# Reading the interface between a minibinder and ribosomal protein uS15

The target is uS15, a protein of the small ribosomal subunit, from Thermosynechococcus vestitus.

Target sequence: MALQHDVKQEIINTYQIHGTDTGSTDVQVAILTERIKQLSEHLKVNKKDHASRRGLLKIIGRRKRLLAYLYRHDPQRYQQLIERLGIRG

The site is mostly helical, with hydrophobic side chains set among many lysines and arginines. A 72-residue minibinder faces it, chiefly with its second and third helices.

Starting binder: MSEEERKVLEEALELLKKKAEKSDKDSKAYKDALEDIRTIRGFLKTGDITPEEIEAVEFFVEDGREEEEEDQ

Folding the sequences together gives this model.
């Protein structure tokens, strides 16, 4: 399930902050978060969509690894990002 | 993480191990199962999982249970 172009562009505009390597990570996490949300809602209606369930598990794994990378390199920015996205708590 | 969340993750891990054991080691299904196992082990190792992430694993576990029941 692919994001619509305008949603993806809005995420890029919101999270692309200063052209640093960690800024690119923020954008990727934000995009993955929106994809997780859309796939979760899709699966509530289409529970037998095995490809989407496999894809959902894959993107939550990718997001977890990106967040672990961010935490190791910039813990304060990690905290700001998870707060903005509502990921932890 | 809660005891309930840990049980869901452990059940997912067991389903994925069975899937990997049934798959040809050269297949895409085997590689996918291994990547998913790595994801589940990562959640168990850190003890950190969000409500949306645990919900995604629950979808996976519930579907695996239904597939096994339909074969009986």
């Amino acid at each position: 399930m692919a994001l619509q172009h305008d949603v993806k562009q809005e995420i890029i505009n919101t999270y692309q902050i200063h052209g640093t390597d960690t800024g690119s990570t923020d954008v990727q996490v934000a995009i993955l978060t929106e994809r997780i949300k859309q796939l979760s809602e899709h699966l509530k209606v289409n529970k037998k969509d095995h490809a989407s369930r496999r894809g959902l598990l894959k993107i939550i794994g990718r997001r977890k690894r990106l967040l672990a990378y961010l935490y190791r390199h910039d813990p304060q920015r990690y905290q700001q990002l998870i707060e903005r996205l509502g990921i932890r708590g | 993480m809660s005891e309930e969340e840990r049980k869901v993750l452990e059940e997912a891990l067991e389903l994925l191990k069975k899937k990997a054991e049934k798959s040809d080691k050269d297949s895409k299904a085997y590689k996918d199962a291994l990547e998913d196992i790595r994801t589940i082990r990562g959640f168990l190792k850190t003890g950190d999982i969000t409500p949306e992430e645990i919900e995604a694993v629950e979808f996976f576990v519930e579907d695996g249970r239904e597939e096994e029941e339909e074969d009986q």

Every structure and effect on binding described here is computed, and none is measured. Each mutant is built on and compared with the baseline, the best design up to that point. Edits always refer to the binder.

## 1. F43M+E53Q

What happens when helix 2 trades a ring for methionine and helix 3 gives up a charge?

Prediction: The mutant scores far below the baseline and cannot be placed reliably on the target. In the baseline, binder F43 rests against target I60 and K64, while binder E53 touches I60 and forms a salt bridge with target R63. Disturbing both sides of I60 may be too much, but neither edit can be singled out.

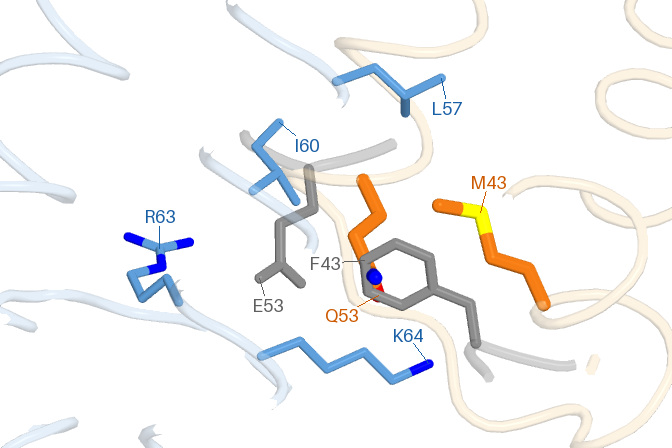
F43M+E53Q near target I60, R63 and K64, with old side chains gray, new ones orange and target residues blue. Dashes in these pictures mark polar contacts in a single prediction; a bond that most other predictions lack is treated as absent in the text.

## 2. K19R+D36H

How do arginine in helix 1 and histidine in helix 2 fare?

Prediction: The pair is computed to be about neutral. Binder position 19 has no lasting contact with either side chain. Binder H36 keeps the aspartate's contact with target L57 and adds target K58, to no evident benefit. The baseline stays.

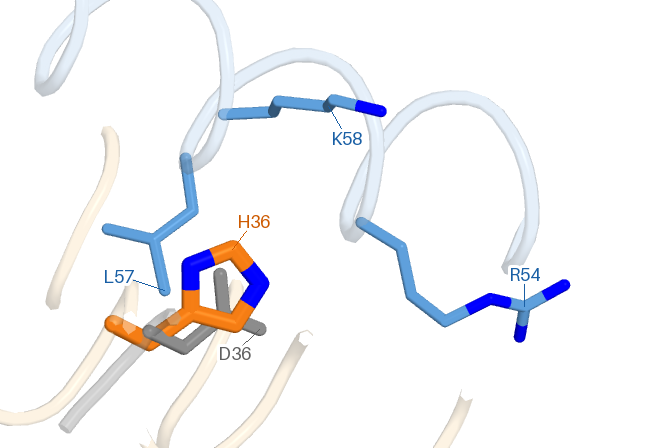
D36H beside target R54, L57 and K58.

## 3. D36T+E70F

What follows from replacing two acids with threonine and phenylalanine?

Prediction: This combination scores below the baseline. Binder T36 still meets target L57, and position 70 has no stable partner before or after. Elsewhere, some packing is gained, but binder T46 loses its hydrogen bond to target K64 and binder A56 leaves target I60. These indirect losses may contribute.

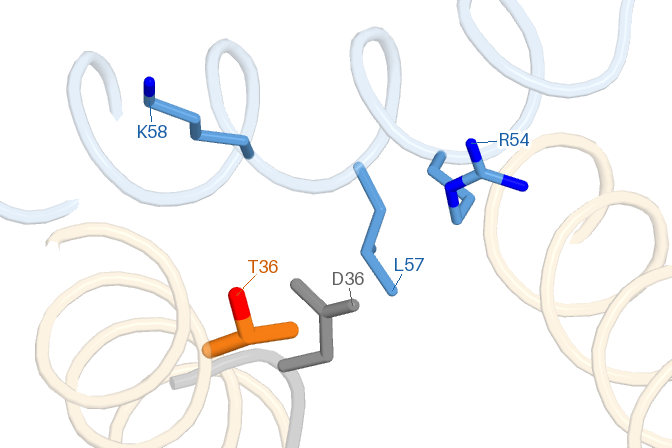
D36T with target R54, L57 and K58.

## 4. F60E+E67N

Does it matter if helix 3 exchanges a ring for an acid, and an acid for an amide?

Prediction: The mutant scores level with the baseline, although its pose shifts. Binder F60 lay against target L57 and binder E67 grazed target H50, whereas neither replacement holds a contact. Given the altered pose, this is weak evidence that the ring is dispensable.

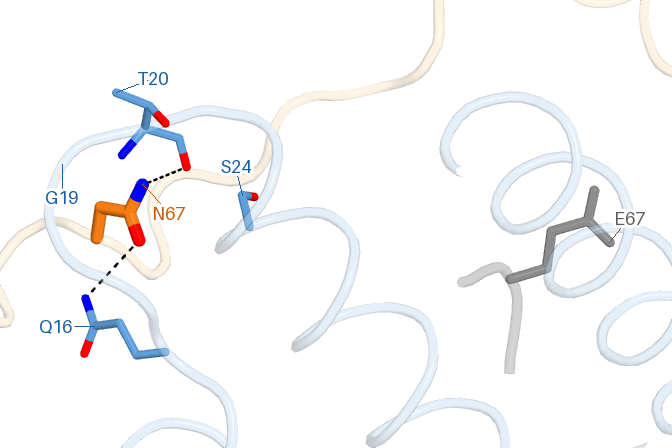
E67N, with the old binder laid onto the new pose, near target Q16, G19, T20 and S24.

## 5. T50F+E52D

What comes of a ring in the loop before helix 3 and a shorter acid just beyond it?

Prediction: The change is computed to be favorable, and both edits enter the baseline. Binder F50, like the threonine, lies against target I87 and R88, probably covering more nonpolar surface. Binder D52 preserves the salt bridge to target R63 and also meets target I36. Either edit could supply the gain.

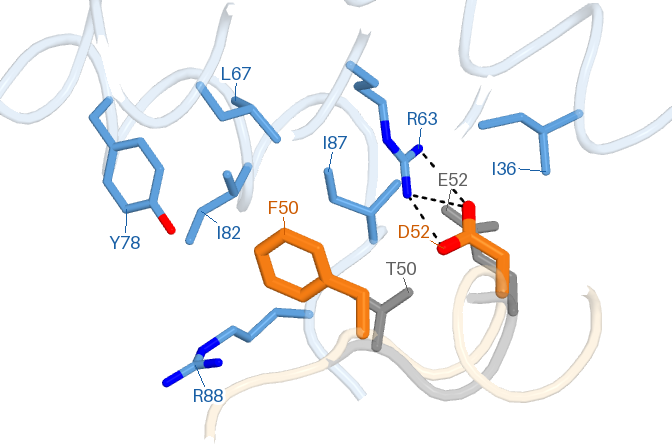
T50F+E52D among target I36, R63, I82, I87 and R88.

## 6. D32E+E67R

What if one acid is lengthened and another becomes a base?

Prediction: There is no clear change from the baseline. Binder D32 engaged target K58 through packing, a salt bridge and a backbone hydrogen bond, while E32 only brushes target R54. Binder position 67 grazes target H50 with either charge. The D32 interactions therefore look dispensable here.

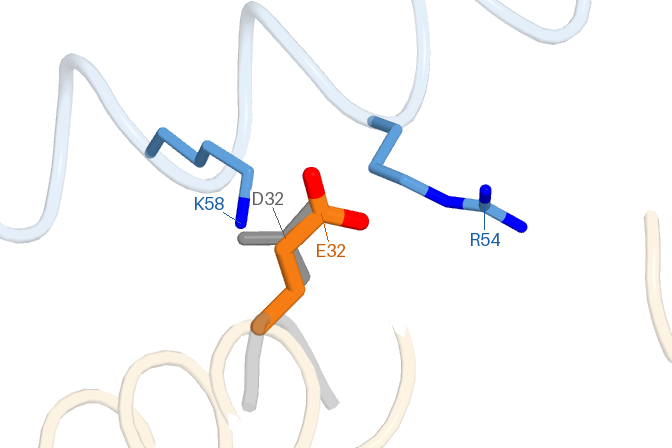
D32E beside target R54 and K58.

## 7. D36W+E55Q+A56E+F59M

How does tryptophan in helix 2 do alongside three edits early in helix 3?

Prediction: The set is computed to be strongly unfavorable. Binder F59 lay across target S40, L43 and K44, but M59 finds no steady hold. Binder W36 and Q55 lack the salt bridges to target K58 and K44, respectively. Binder E56 gains a hydrogen bond to S40 but brings charge against hydrophobic target L56 and I60. Lost ring packing and an awkwardly placed acid are both plausible causes.

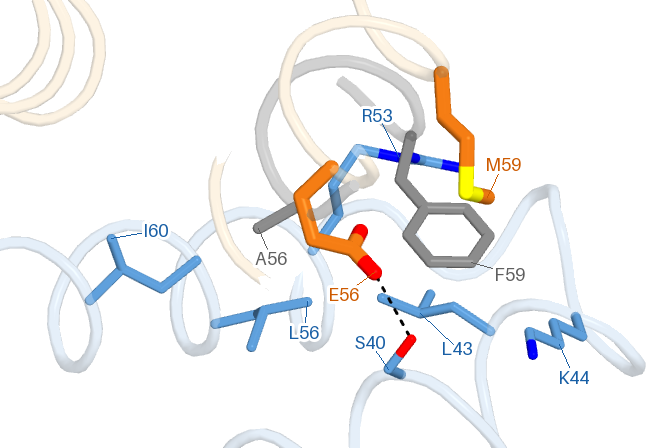
A56E+F59M facing target S40, L43, K44, L56 and I60.

## 8. F43D+E70Q

What is the effect of an acid in place of the helix 2 ring, with an amide near the C-terminus?

Prediction: The mutant scores below the baseline. Binder D43 forms a salt bridge with target K64 but gives up the ring's contact with target I60. Binder position 70 remains unengaged. A charge pair seems a poor substitute for hydrophobic cover here, though bonds to target K58 are also lost.

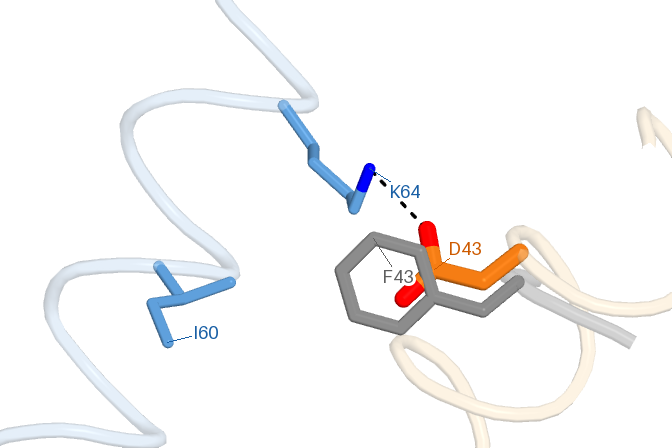
F43D next to target I60 and K64.

## 9. E35A+F60L

How do two smaller, nonpolar side chains compare?

Prediction: They score about even with the baseline. Binder A35 drops the glutamate's salt bridges to target K58 and R65, and binder L60 leans on target R53 instead of L57. Exposed charge pairs compete with water, which may explain why these go unmissed.

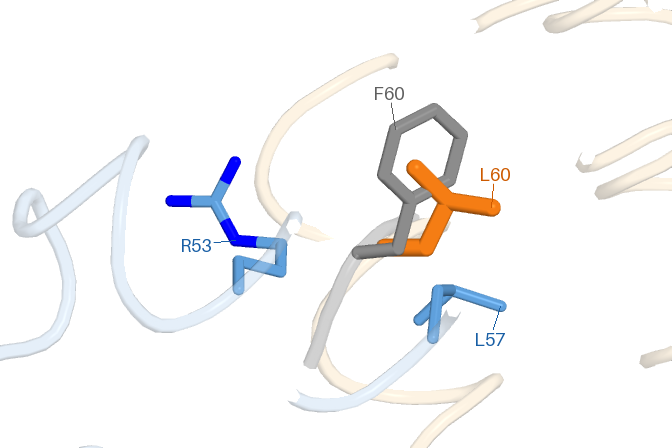
F60L with target R53 and L57.

## 10. E53I+E66K

What happens when two helix 3 glutamates become isoleucine and lysine?

Prediction: The result is computed to be unfavorable. Binder I53 stays on target I60 but cannot pair with target R63, and binder D32 moves from target K58 to R54. Binder position 66 has no firm contact either way, although lysine adds positive charge toward a basic target. The contacts do not settle the cause.

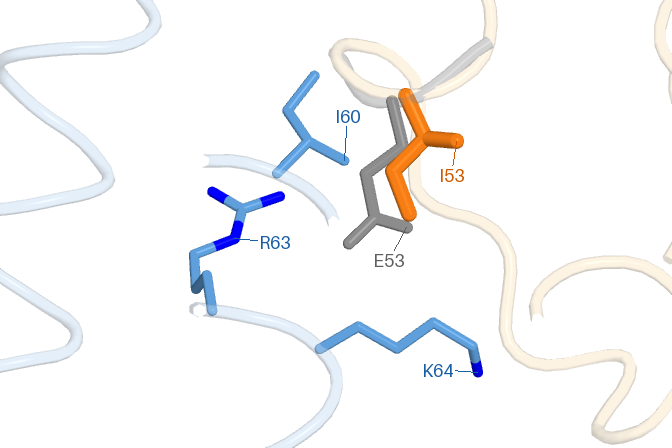
E53I near target I60, R63 and K64.

## 11. D36S+E70D

Does shrinking two acidic side chains make a difference?

Prediction: The mutant is roughly tied with the baseline. Binder S36 still touches target L57, without the salt bridge to target K58, and binder D70 is as unengaged as the glutamate. Position 36 apparently does not need its charge.

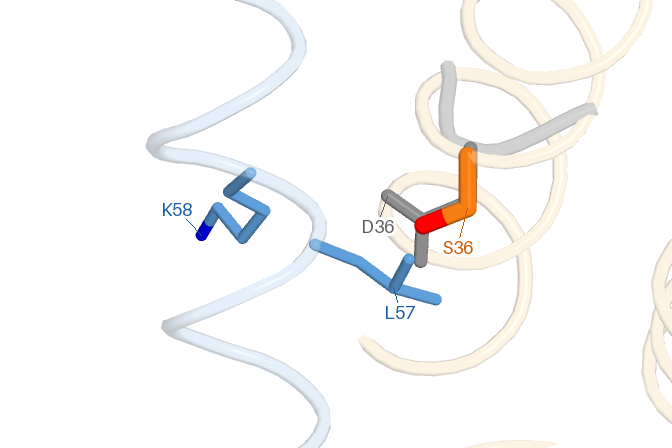
D36S beside target L57 and K58.

## 12. E35R+E53Q

What does a charge reversal in helix 2 do alongside glutamine at binder position 53?

Prediction: The net effect is computed to be negligible. Binder R35 sits near the like charges of target K58 and R65, and binder D32 lets go of K58. Binder Q53 keeps target I60 but loses the salt bridge to target R63. Losing that bridge is thus unlikely to explain mutant 1 or 10 by itself.

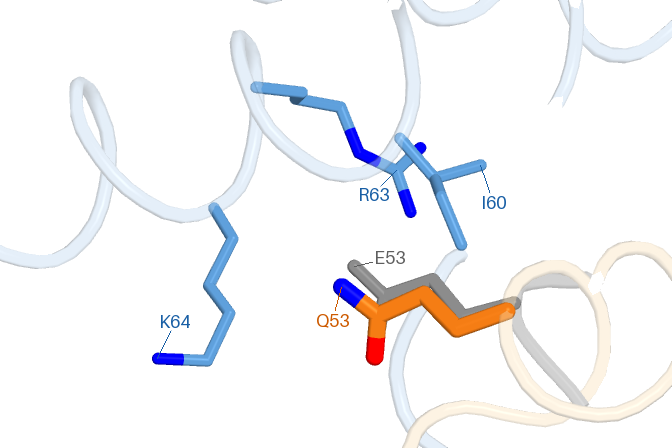
E53Q with target I60, R63 and K64.

## 13. D32Q+D36R+F43Q+F59P

How does the binder respond to replacing two acids and two rings?

Prediction: It scores far below the baseline, and no dependable binding pose emerges. The edits remove the acids facing target K58, the ring on target I60 and K64, and the ring on target S40, L43 and K44. Proline may also distort helix 3. Other mutants tolerate losing the K58 salt bridges, so the ring positions are the likelier causes.

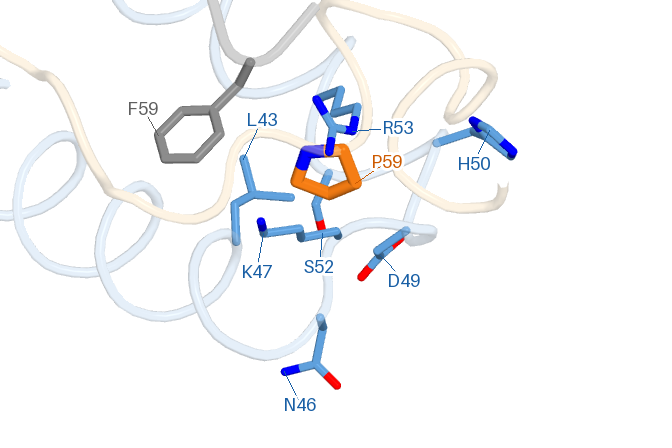
F59P, with the mutant laid onto the earlier design's pose, near target L43, H50 and R53.

## 14. I40L+F60Y+D63G+E66Q

What results from leucine in helix 2 with tyrosine, glycine and glutamine along helix 3?

Prediction: The mutant scores above the baseline and replaces it. Binder Y60 extends the ring's reach from target L57 to R53 and R54, with a backbone hydrogen bond to R53. Binder G63 surrenders the aspartate's hydrogen bond to target H50, but binder E67 now rests on H50 and pairs with R53. Binder L40 and Q66 make only glancing contacts. Glycine may let the helix settle closer, though no edit is tested alone.

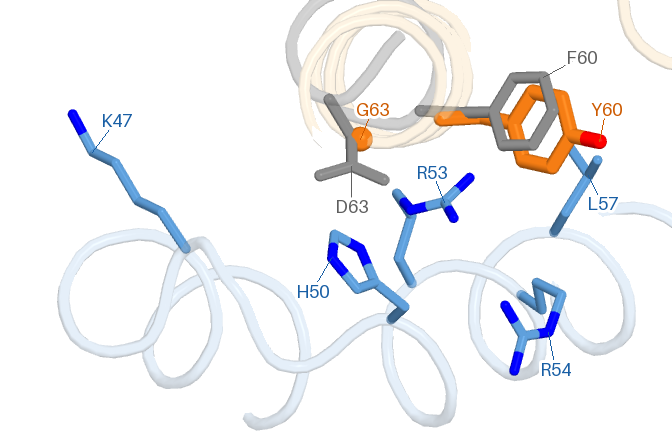
F60Y+D63G facing target H50, R53, R54 and L57.

## 15. F50I+E70P

What about isoleucine in the loop and proline near the C-terminus?

Prediction: The mutant scores much the same as the baseline. Binder I50 keeps the contacts with target I87 and R88, suggesting that a nonaromatic hydrophobic group also serves. Binder P70 loses a salt bridge to target K48 at no apparent cost.

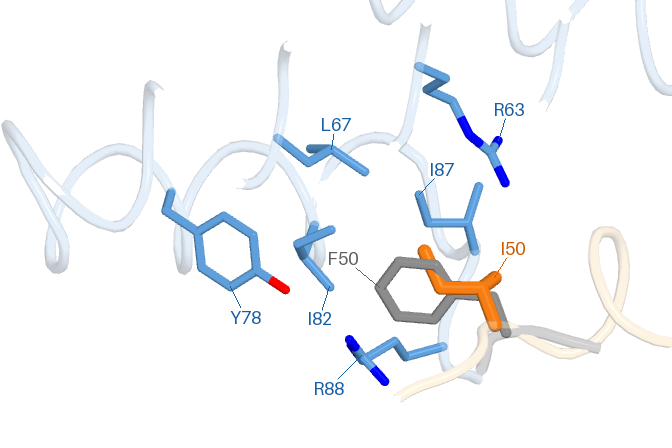
F50I among target L67, Y78, I82, I87 and R88.

## 16. L40F+E67P

How do a ring in helix 2 and a proline late in helix 3 fare?

Prediction: Together they are computed to be unfavorable. Binder F40 meets target L57 more fully, but binder P67 loses the glutamate's packing on target H50 and salt bridges to target R53 and R54. Position 67 tolerated edits before these contacts formed, so their loss, or helix distortion by proline, is a reasonable explanation.

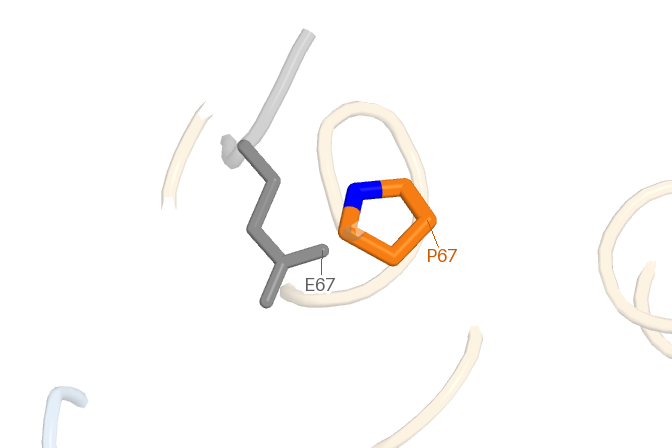
E67P, with the old binder laid onto the new pose and no target residue close enough to draw.

## 17. K19R+G64A

What is the effect of arginine in helix 1 and an added methyl group in helix 3?

Prediction: The pair scores above the baseline and is carried forward. Binder R19 lies against target R54 despite their like charges, as arginines sometimes do. Binder A64, like the glycine, only skims target R53, while binder E70 gains packing and a hydrogen bond with target H50. Alanine may steady the helix, but the edits' contributions cannot be separated.

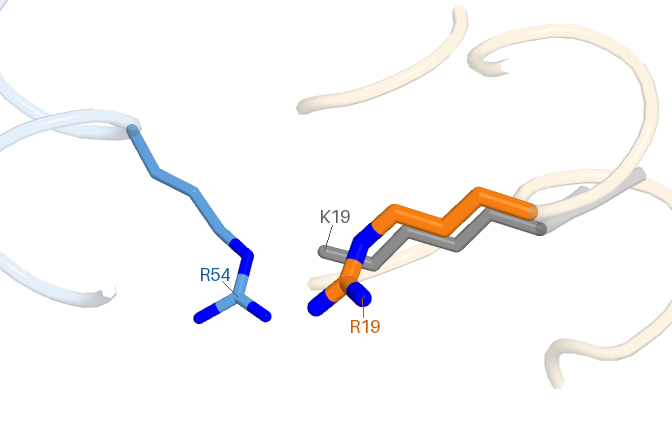
K19R beside target R54.

## 18. D36H+I54M

How does histidine at binder position 36 do when joined by methionine in helix 3?

Prediction: The outcome is essentially unchanged, so the baseline stays. Binder H36 keeps target L57, adds target R54, and hydrogen-bonds to the backbone of target R54 and K58. Binder position 54 stays off the interface. As in mutant 2, extra contacts from histidine bring no evident gain.

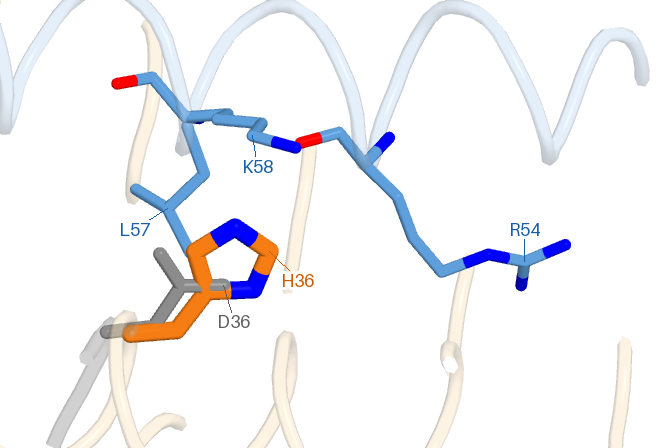
D36H with target R54, L57 and K58.

## 19. Y60W+G63H

What happens with larger side chains a turn apart in helix 3?

Prediction: The pair is computed to be strongly unfavorable. Binder W60 keeps target L57, and both new rings press on target R53. Meanwhile, binder R19, F59 and E70 lose their packing on target R54, S40 and H50, respectively. Crowding around R53 may displace the binder, though either ring could be responsible.

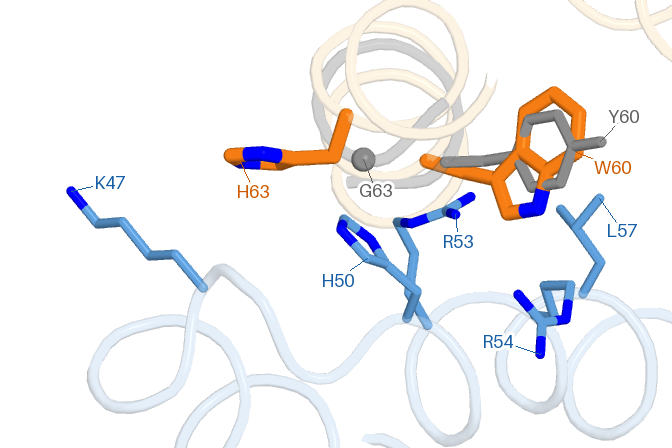
Y60W+G63H near target H50, R53, R54 and L57.

## What the target wants from a binder

The best design overall is mutant 17, which carries K19R+I40L+T50F+E52D+F60Y+D63G+G64A+E66Q. It scores far above the starting binder and has a confidently predicted interface.

Final binder: MSEEERKVLEEALELLKKRAEKSDKDSKAYKDALEDIRTLRGFLKTGDIFPDEIEAVEFYVEGARQEEEEDQ

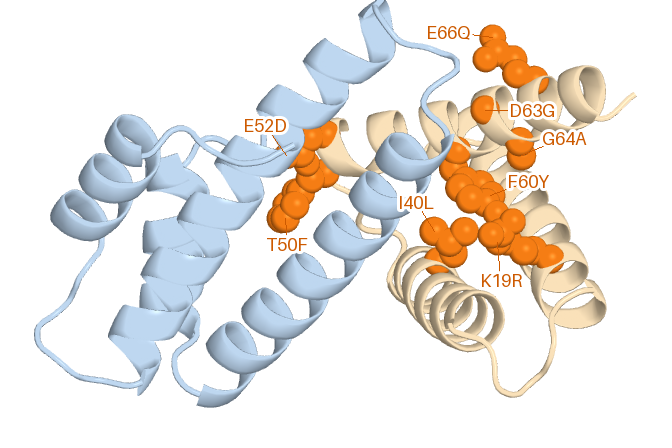
The whole final complex, with the target pale blue, the binder pale orange and side chains that differ from the start as orange spheres.

The predictions favor hydrophobic cover at the center: binder F43 on target I60 and K64, binder F59 on target S40, L43 and K44, and the small binder A56 against target L56 and I60. Every mutant replacing one of these scores lower, though always with other edits present. At binder position 50, phenylalanine or isoleucine suits target I87 and R88.

Farther along helix 3, the predictions favor binder Y60 on target L57, small residues at binder positions 63 and 64, and binder E67 toward target H50, R53 and R54. In the best design, binder D52 and E55 also pair with target R63 and K44, and binder R19 meets target R54. The salt bridges from binder positions 32, 35, 36 and 53 appear more negotiable.

The predictions argue against replacing the central phenylalanines, adding bulk at binder positions 60 and 63 together, or putting proline in the contacting stretch of helix 3.